# Substitutions in a minibinder against FAD:protein FMN transferase

The target was a bacterial FAD:protein FMN transferase, an enzyme that attaches flavin to proteins. The site combined a largely hydrophobic helical surface with aromatic-rich strands and nearby loops.

Target sequence: MVGLQDPRAAGHFAALPVEDRVVTTTGDYEAFFFDGGVRYHNVIDPRTGQPATKCRSVSVIAKQALVAEALSRAVFVLGARDGVALIERLKDIDVVVVTADNRVVTSRAIKDVLQHRPPTDGP

Starting 67-residue minibinder: PSIEEIIIEDLAKGDVAMAREQFPGKPSVDLIFPLGGRRFRLHIDLASPDPEEELQEQLREVFRALN

The two are predicted to dock like this:
């Protein structure tokens, strides 16, 4: 069993069985930053002070770590609908998305094996 | 297409869309793109006829640098 980081608290909100694959998580608590005269700290819209992302976290399960990392970032920017659709086109890759409104969305293959509680909600 | 090419296309699509949404009216923005323990500075020219293709080429260089 591999635990998935809670996006708003210490510890895990979910777990799933993983064998011969790795899990990489991208969260909105990691900095993404635009430097074209506008500063963006921890993926926050500098004009509103609010998170400027579609996802709170994205965990990708894949055989290669770099692939999992790159896909987690792709899904993070695409959002759950388009991001899960991307993952569904790929062989032996799965995803767990915690959306900006704190819902859990997954690829089909892991839906019945993912054990989770509601992720901790909050800003 | 290879998985790397699929990733590059969808990253470019997602990042251009996010930049347009977050910075409406700006002609360009830079993206700090962390991957493989490194941070890459990429340039998104939103005034370009094809910002996604231009970003894809920069992303190809990122993957090349990590291989």
């Amino acid at each position: 069993m591999v635990g998935l980081q809670d996006p708003r608290a210490a510890g895990h909100f979910a777990a799933l069985p993983v064998e011969d694959r790795v899990v990489t998580t991208t969260g909105d608590y990691e900095a993404f930053f635009f430097d074209g005269g506008v500063r963006y700290h921890n993926v926050i819209d500098p004009r509103t002070g609010q998170p400027a992302t579609k996802c709170r976290s994205v965990s990708v399960i894949a055989k290669q770590a770099l692939v999992a990392e790159a896909l987690s970032r792709a899904v993070f920017v695409l959002g759950a609908r388009d991001g899960v659709a991307l993952i569904e086109r790929l062989k032996d890759i799965d995803v767990v998305v915690v959306t900006a409104d704190n819902r859990v969305v997954t690829s089909r293959a892991i839906k019945d094996v993912l054990q989770h509680r509601p992720p901790t909600d909050g800003p | 297409p290879s998985i790397e090419e699929i990733i590059i296309e969808d990253l470019a699509k997602g990042d251009v869309a996010m930049a347009r949404e977050q910075f409406p009216g700006k002609p360009s923005v830079d993206l700090i793109f962390p991957l493989g323990g490194r941070r890459f500075r990429l340039h998104i020219d939103l005034a370009s006829p094809d910002p996604e293709e231009e970003l894809q080429e920069q992303l190809r260089e990122v993957f090349r640098a990590l291989n």

All structures were computed, and each change's effect on binding was likewise calculated rather than measured. Each variant carried one binder substitution and was compared with the parent sequence, the best design up to that point.

## F63→H

F63, in the binder's second helix, rested against target A70. Histidine here was predicted to diminish binding. The variant could not be placed reliably on the target, possibly because a polar ring suited this nonpolar contact poorly.

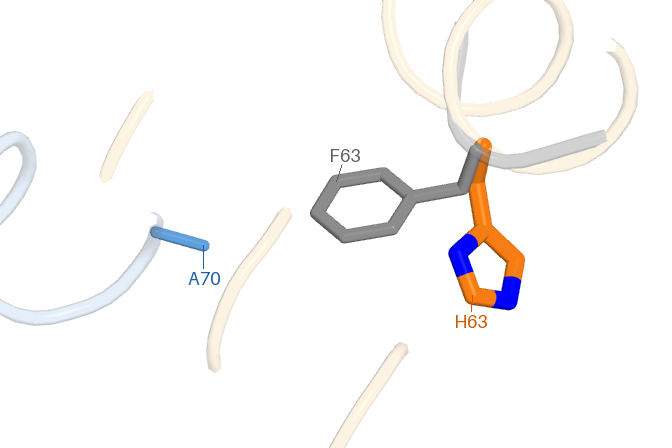
F63→H overlaid on the parent pose near target A70, with the old side chain gray, the new one orange and the target blue. The close-ups each come from a single predicted structure, whose polar contacts are dashed; the text counts only contacts that most of the models share.

## K26→F

Binder loop residue K26 had no consistent target contact in this parent sequence. The phenylalanine variant ranked worse. Its position on the target was uncertain, and the contacts offered no explanation.

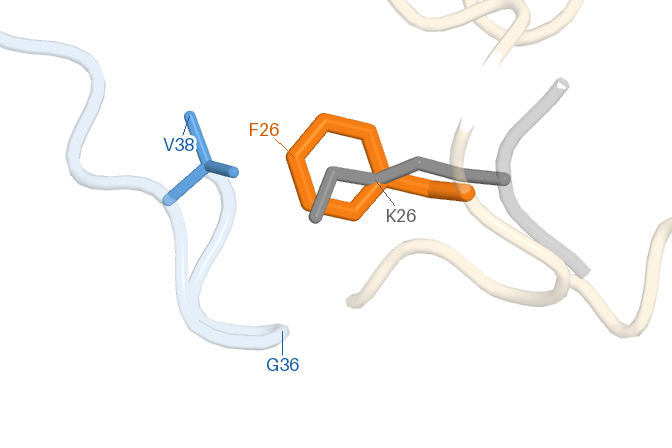
K26→F overlaid on the parent pose near target G36 and V38.

## L66→E

L66 in the binder's second helix touched the target's own L66. With glutamate, predicted affinity decreased. No dependable pose emerged, but setting a charge against a leucine was probably unfavorable.

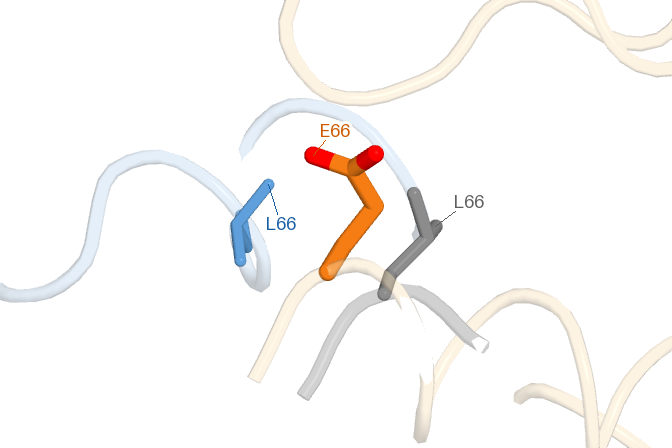
Binder L66→E beside target L66.

## F23→L

Binder loop residue F23 lay against target F34 and Y40. Changing it to leucine brought a predicted loss and left the binding geometry unresolved. Leucine is also hydrophobic, so the ring's size or flatness may have mattered among these aromatic partners.

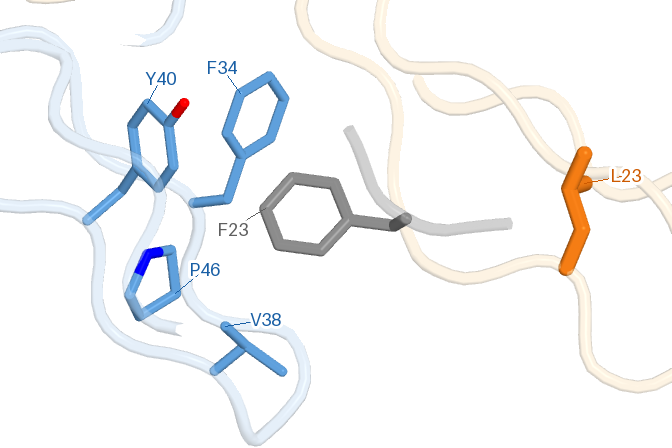
F23→L overlaid on the parent pose near target F34, V38, Y40 and P46.

## R41→K

R41, on the binder's second strand, made no lasting target contact. The lysine variant ranked about the same and was not kept. Lysine preserved the charge and also found no steady partner. Elsewhere, binder Q22 gained a hydrogen bond to the backbone of target A52, without evident benefit.

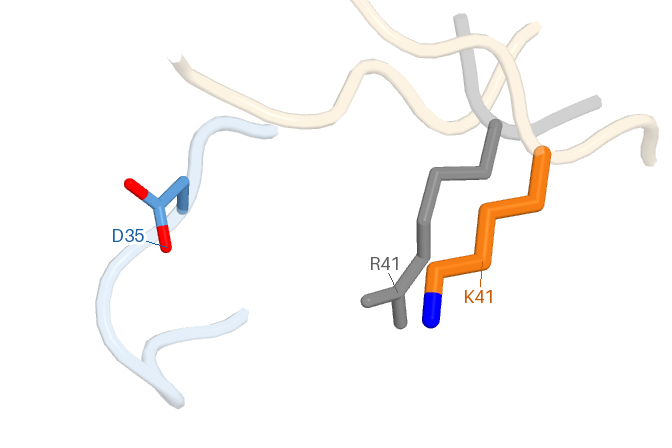
R41→K with target D35.

## K26→Y

Tyrosine, an aromatic residue with a hydroxyl group, replaced binder K26, which still lacked a regular target partner. The result was a poorer predicted binder with no reliable placement. As with phenylalanine, the contacts left the loss unexplained.

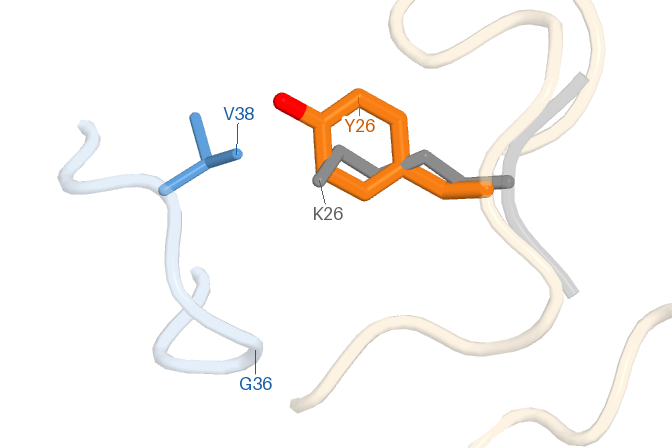
K26→Y overlaid on the parent pose near target G36 and V38.

## P24→V

Binder loop residue P24 only grazed target R47. Valine ranked worse, and the modelled complex was uncertain. Proline restricts backbone motion, so it may have held the loop in shape beside binder F23.

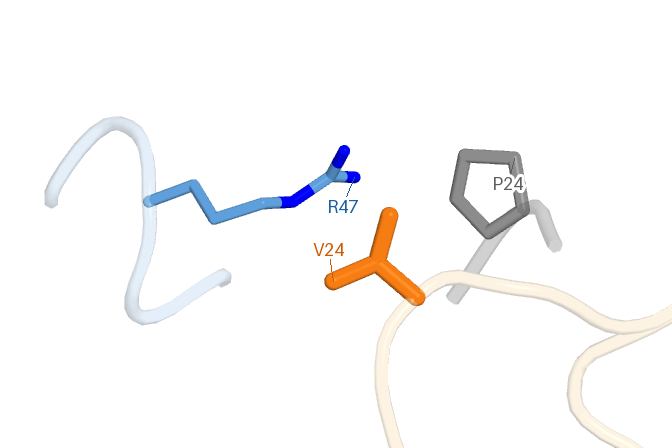
P24→V overlaid on the parent pose near target R47.

## E9→I

E9, in the binder's first helix, had no persistent contact with the target. Isoleucine was predicted to boost binding, and E9→I entered the parent sequence. I9 made no steady contact either, suggesting an indirect effect, perhaps through helix packing or reduced negative charge.

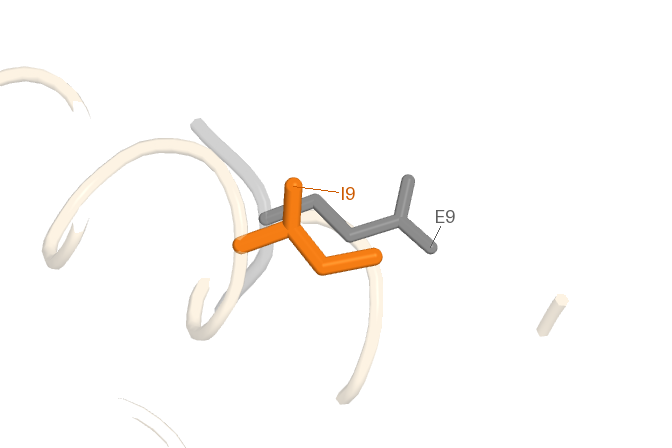
E9→I, with no target residue near enough to draw.

## D30→N

D30, on the binder's first strand, shared a backbone-to-backbone hydrogen bond with target F34. Predicted affinity decreased sharply with asparagine, and no trustworthy pose was found. Asparagine can form the same backbone bond, so that contact alone did not explain the loss; the carboxylate may have supported the local structure.

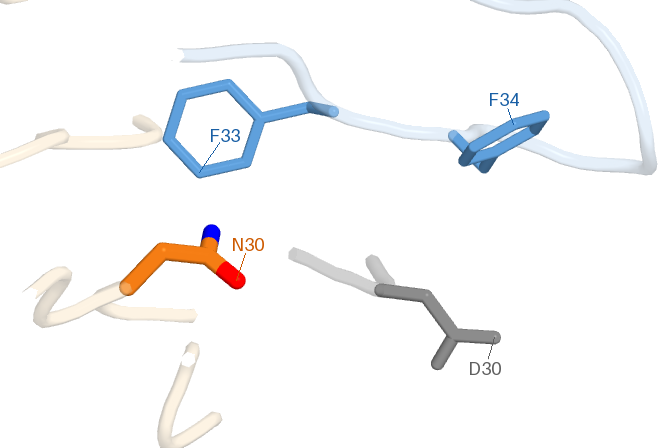
D30→N overlaid on the parent pose near target F33 and F34.

## L11→A

L11, in the binder's first helix, nestled against target R73 and A74. Shortening it to alanine produced a predicted loss. The placement became uncertain, probably because a methyl group could not fill the space leucine had occupied.

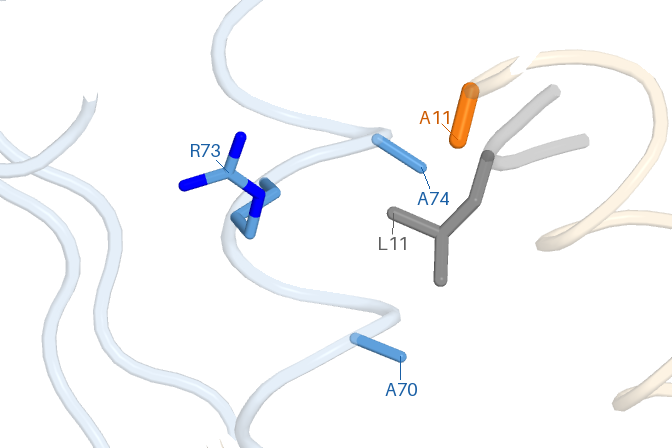
L11→A with target A70, R73 and A74.

## I6→M

I6, also in the binder's first helix, lightly brushed target L86, R89 and L90. The methionine variant ranked worse and lacked a well-defined pose. A flexible, unbranched chain may have fitted this spot less well than compact isoleucine.

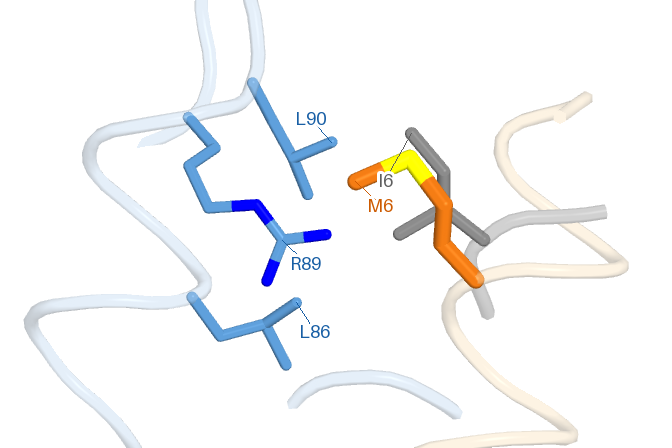
I6→M with target L86, R89 and L90.

## I3→L

I3, near the start of the binder's first helix, contacted target L90. Predicted affinity increased with leucine, and I3→L joined E9→I in the parent sequence. L3 still touched L90 and also reached target V67 and I93. Moving the branch point outward probably let a side chain of equal size fit this hydrophobic patch more fully.

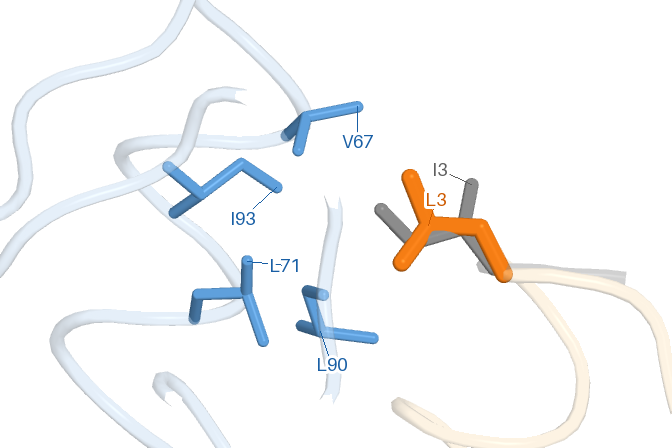
I3→L with target V67, L71, L90 and I93.

## G14→F

G14, in the binder's first helix, made only glancing contact with target V77 and L78. Phenylalanine gave a far poorer predicted binder that could not be positioned with confidence. A large ring likely had no room where the helix approached the target.

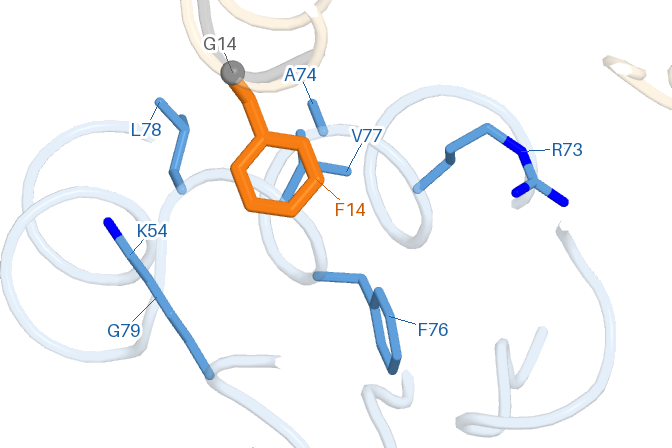
G14→F overlaid on the parent pose near target residues including R73, A74, V77 and L78.

## K26→R

In the current parent sequence, binder K26 lay against target D35 and formed a salt bridge with it. Arginine ranked far worse. R26 merely skimmed target V38, and the pose shifted: binder D10 lost contact with target L78, and binder M18 and F23 with target F33. Positive charge was therefore insufficient. Since phenylalanine and tyrosine also ranked worse, the loop may have favored slender lysine over broad, flat groups.

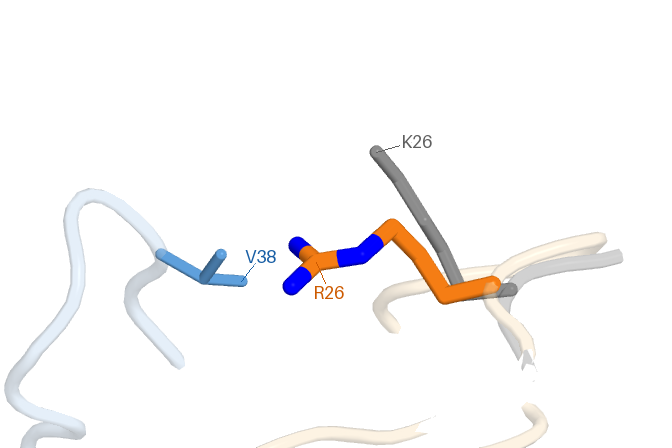
K26→R near target V38, with the parent binder overlaid on the new pose.

## L3→M

Binder L3 sat against target V67, L90 and I93. Methionine caused a large predicted loss. M3 retained L90 and I93 but missed V67, as isoleucine had. Leucine's shape thus seemed to matter, although that missing contact may not explain the size of the drop.

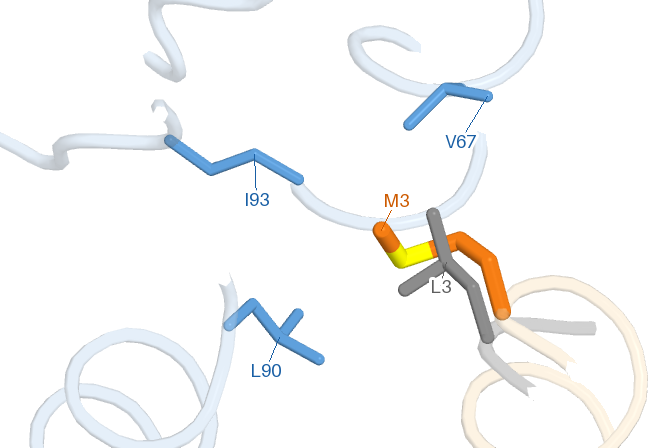
L3→M with target V67, L90 and I93.

## D10→A

D10, in the binder's first helix, pressed against target L78 and L86. The alanine variant was a better predicted binder and was kept. A10 made only light contact with target A74, L78 and L86. The gain probably came from removing a charge from nonpolar surroundings, perhaps helped by alanine's preference for helices.

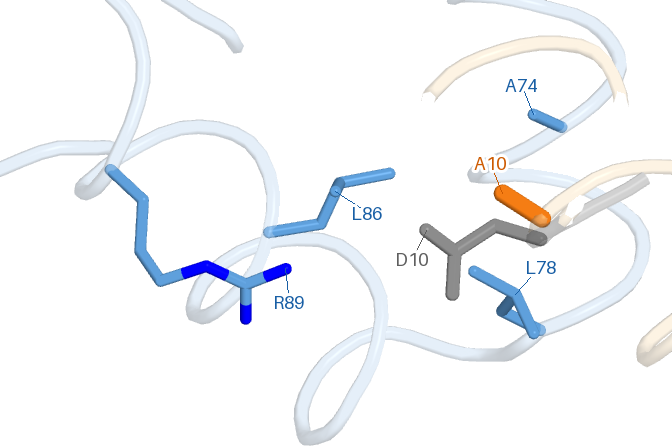
D10→A with target A74, L78, L86 and R89.

## I3→L + E9→I + D10→A

The best design carried I3→L + E9→I + D10→A. It ranked far better than the starting design, and its interface was predicted with confidence.

Final sequence: PSLEEIIIIALAKGDVAMAREQFPGKPSVDLIFPLGGRRFRLHIDLASPDPEEELQEQLREVFRALN

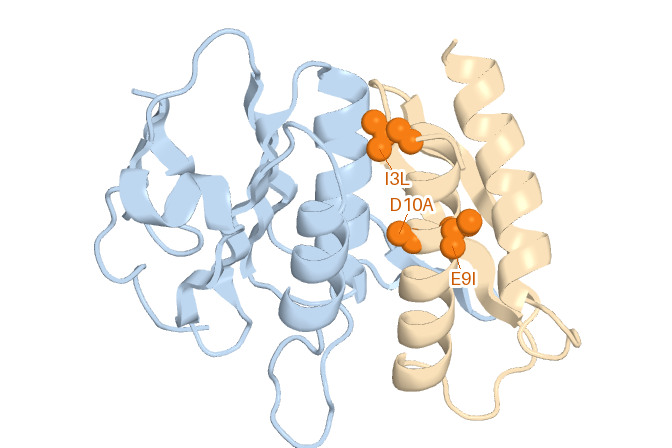
The final complex, with the target pale blue, the binder pale orange and side chains changed from the start shown as orange spheres.

On the target's helical surface, the predictions favored well-fitted hydrophobic side chains. Binder position 3 did best with leucine against target V67, L90 and I93. Binder I6 met target L90, I7 met A70 and L71, and L11 met R73 and A74. Alanine was preferred to aspartate at binder position 10, and glycine to phenylalanine at 14. Binder L35, F63 and L66 covered the region around target L66 and A70, while the backbones of binder P34 and G36 hydrogen-bonded to target R73 and E69.

At the target's strands, the predictions favored backbone pairing surrounded by nonpolar packing. Binder D30 and I32 paired with target F34 and F32, and binder M18, A19, F23, V29 and L31 gathered around target F33. The preferred binder residues here were aromatic F23, rigid P24, acidic D30 and K26, which bridged to target D35. Outside the direct contacts, isoleucine was favored over glutamate at binder position 9.

The predictions argued against polar residues at binder positions 63 and 66, smaller side chains at 11 and 23, bulk at 14, and methionine at 3 or 6. They also strongly disfavored K26→R and D30→N, conservative as those substitutions appeared.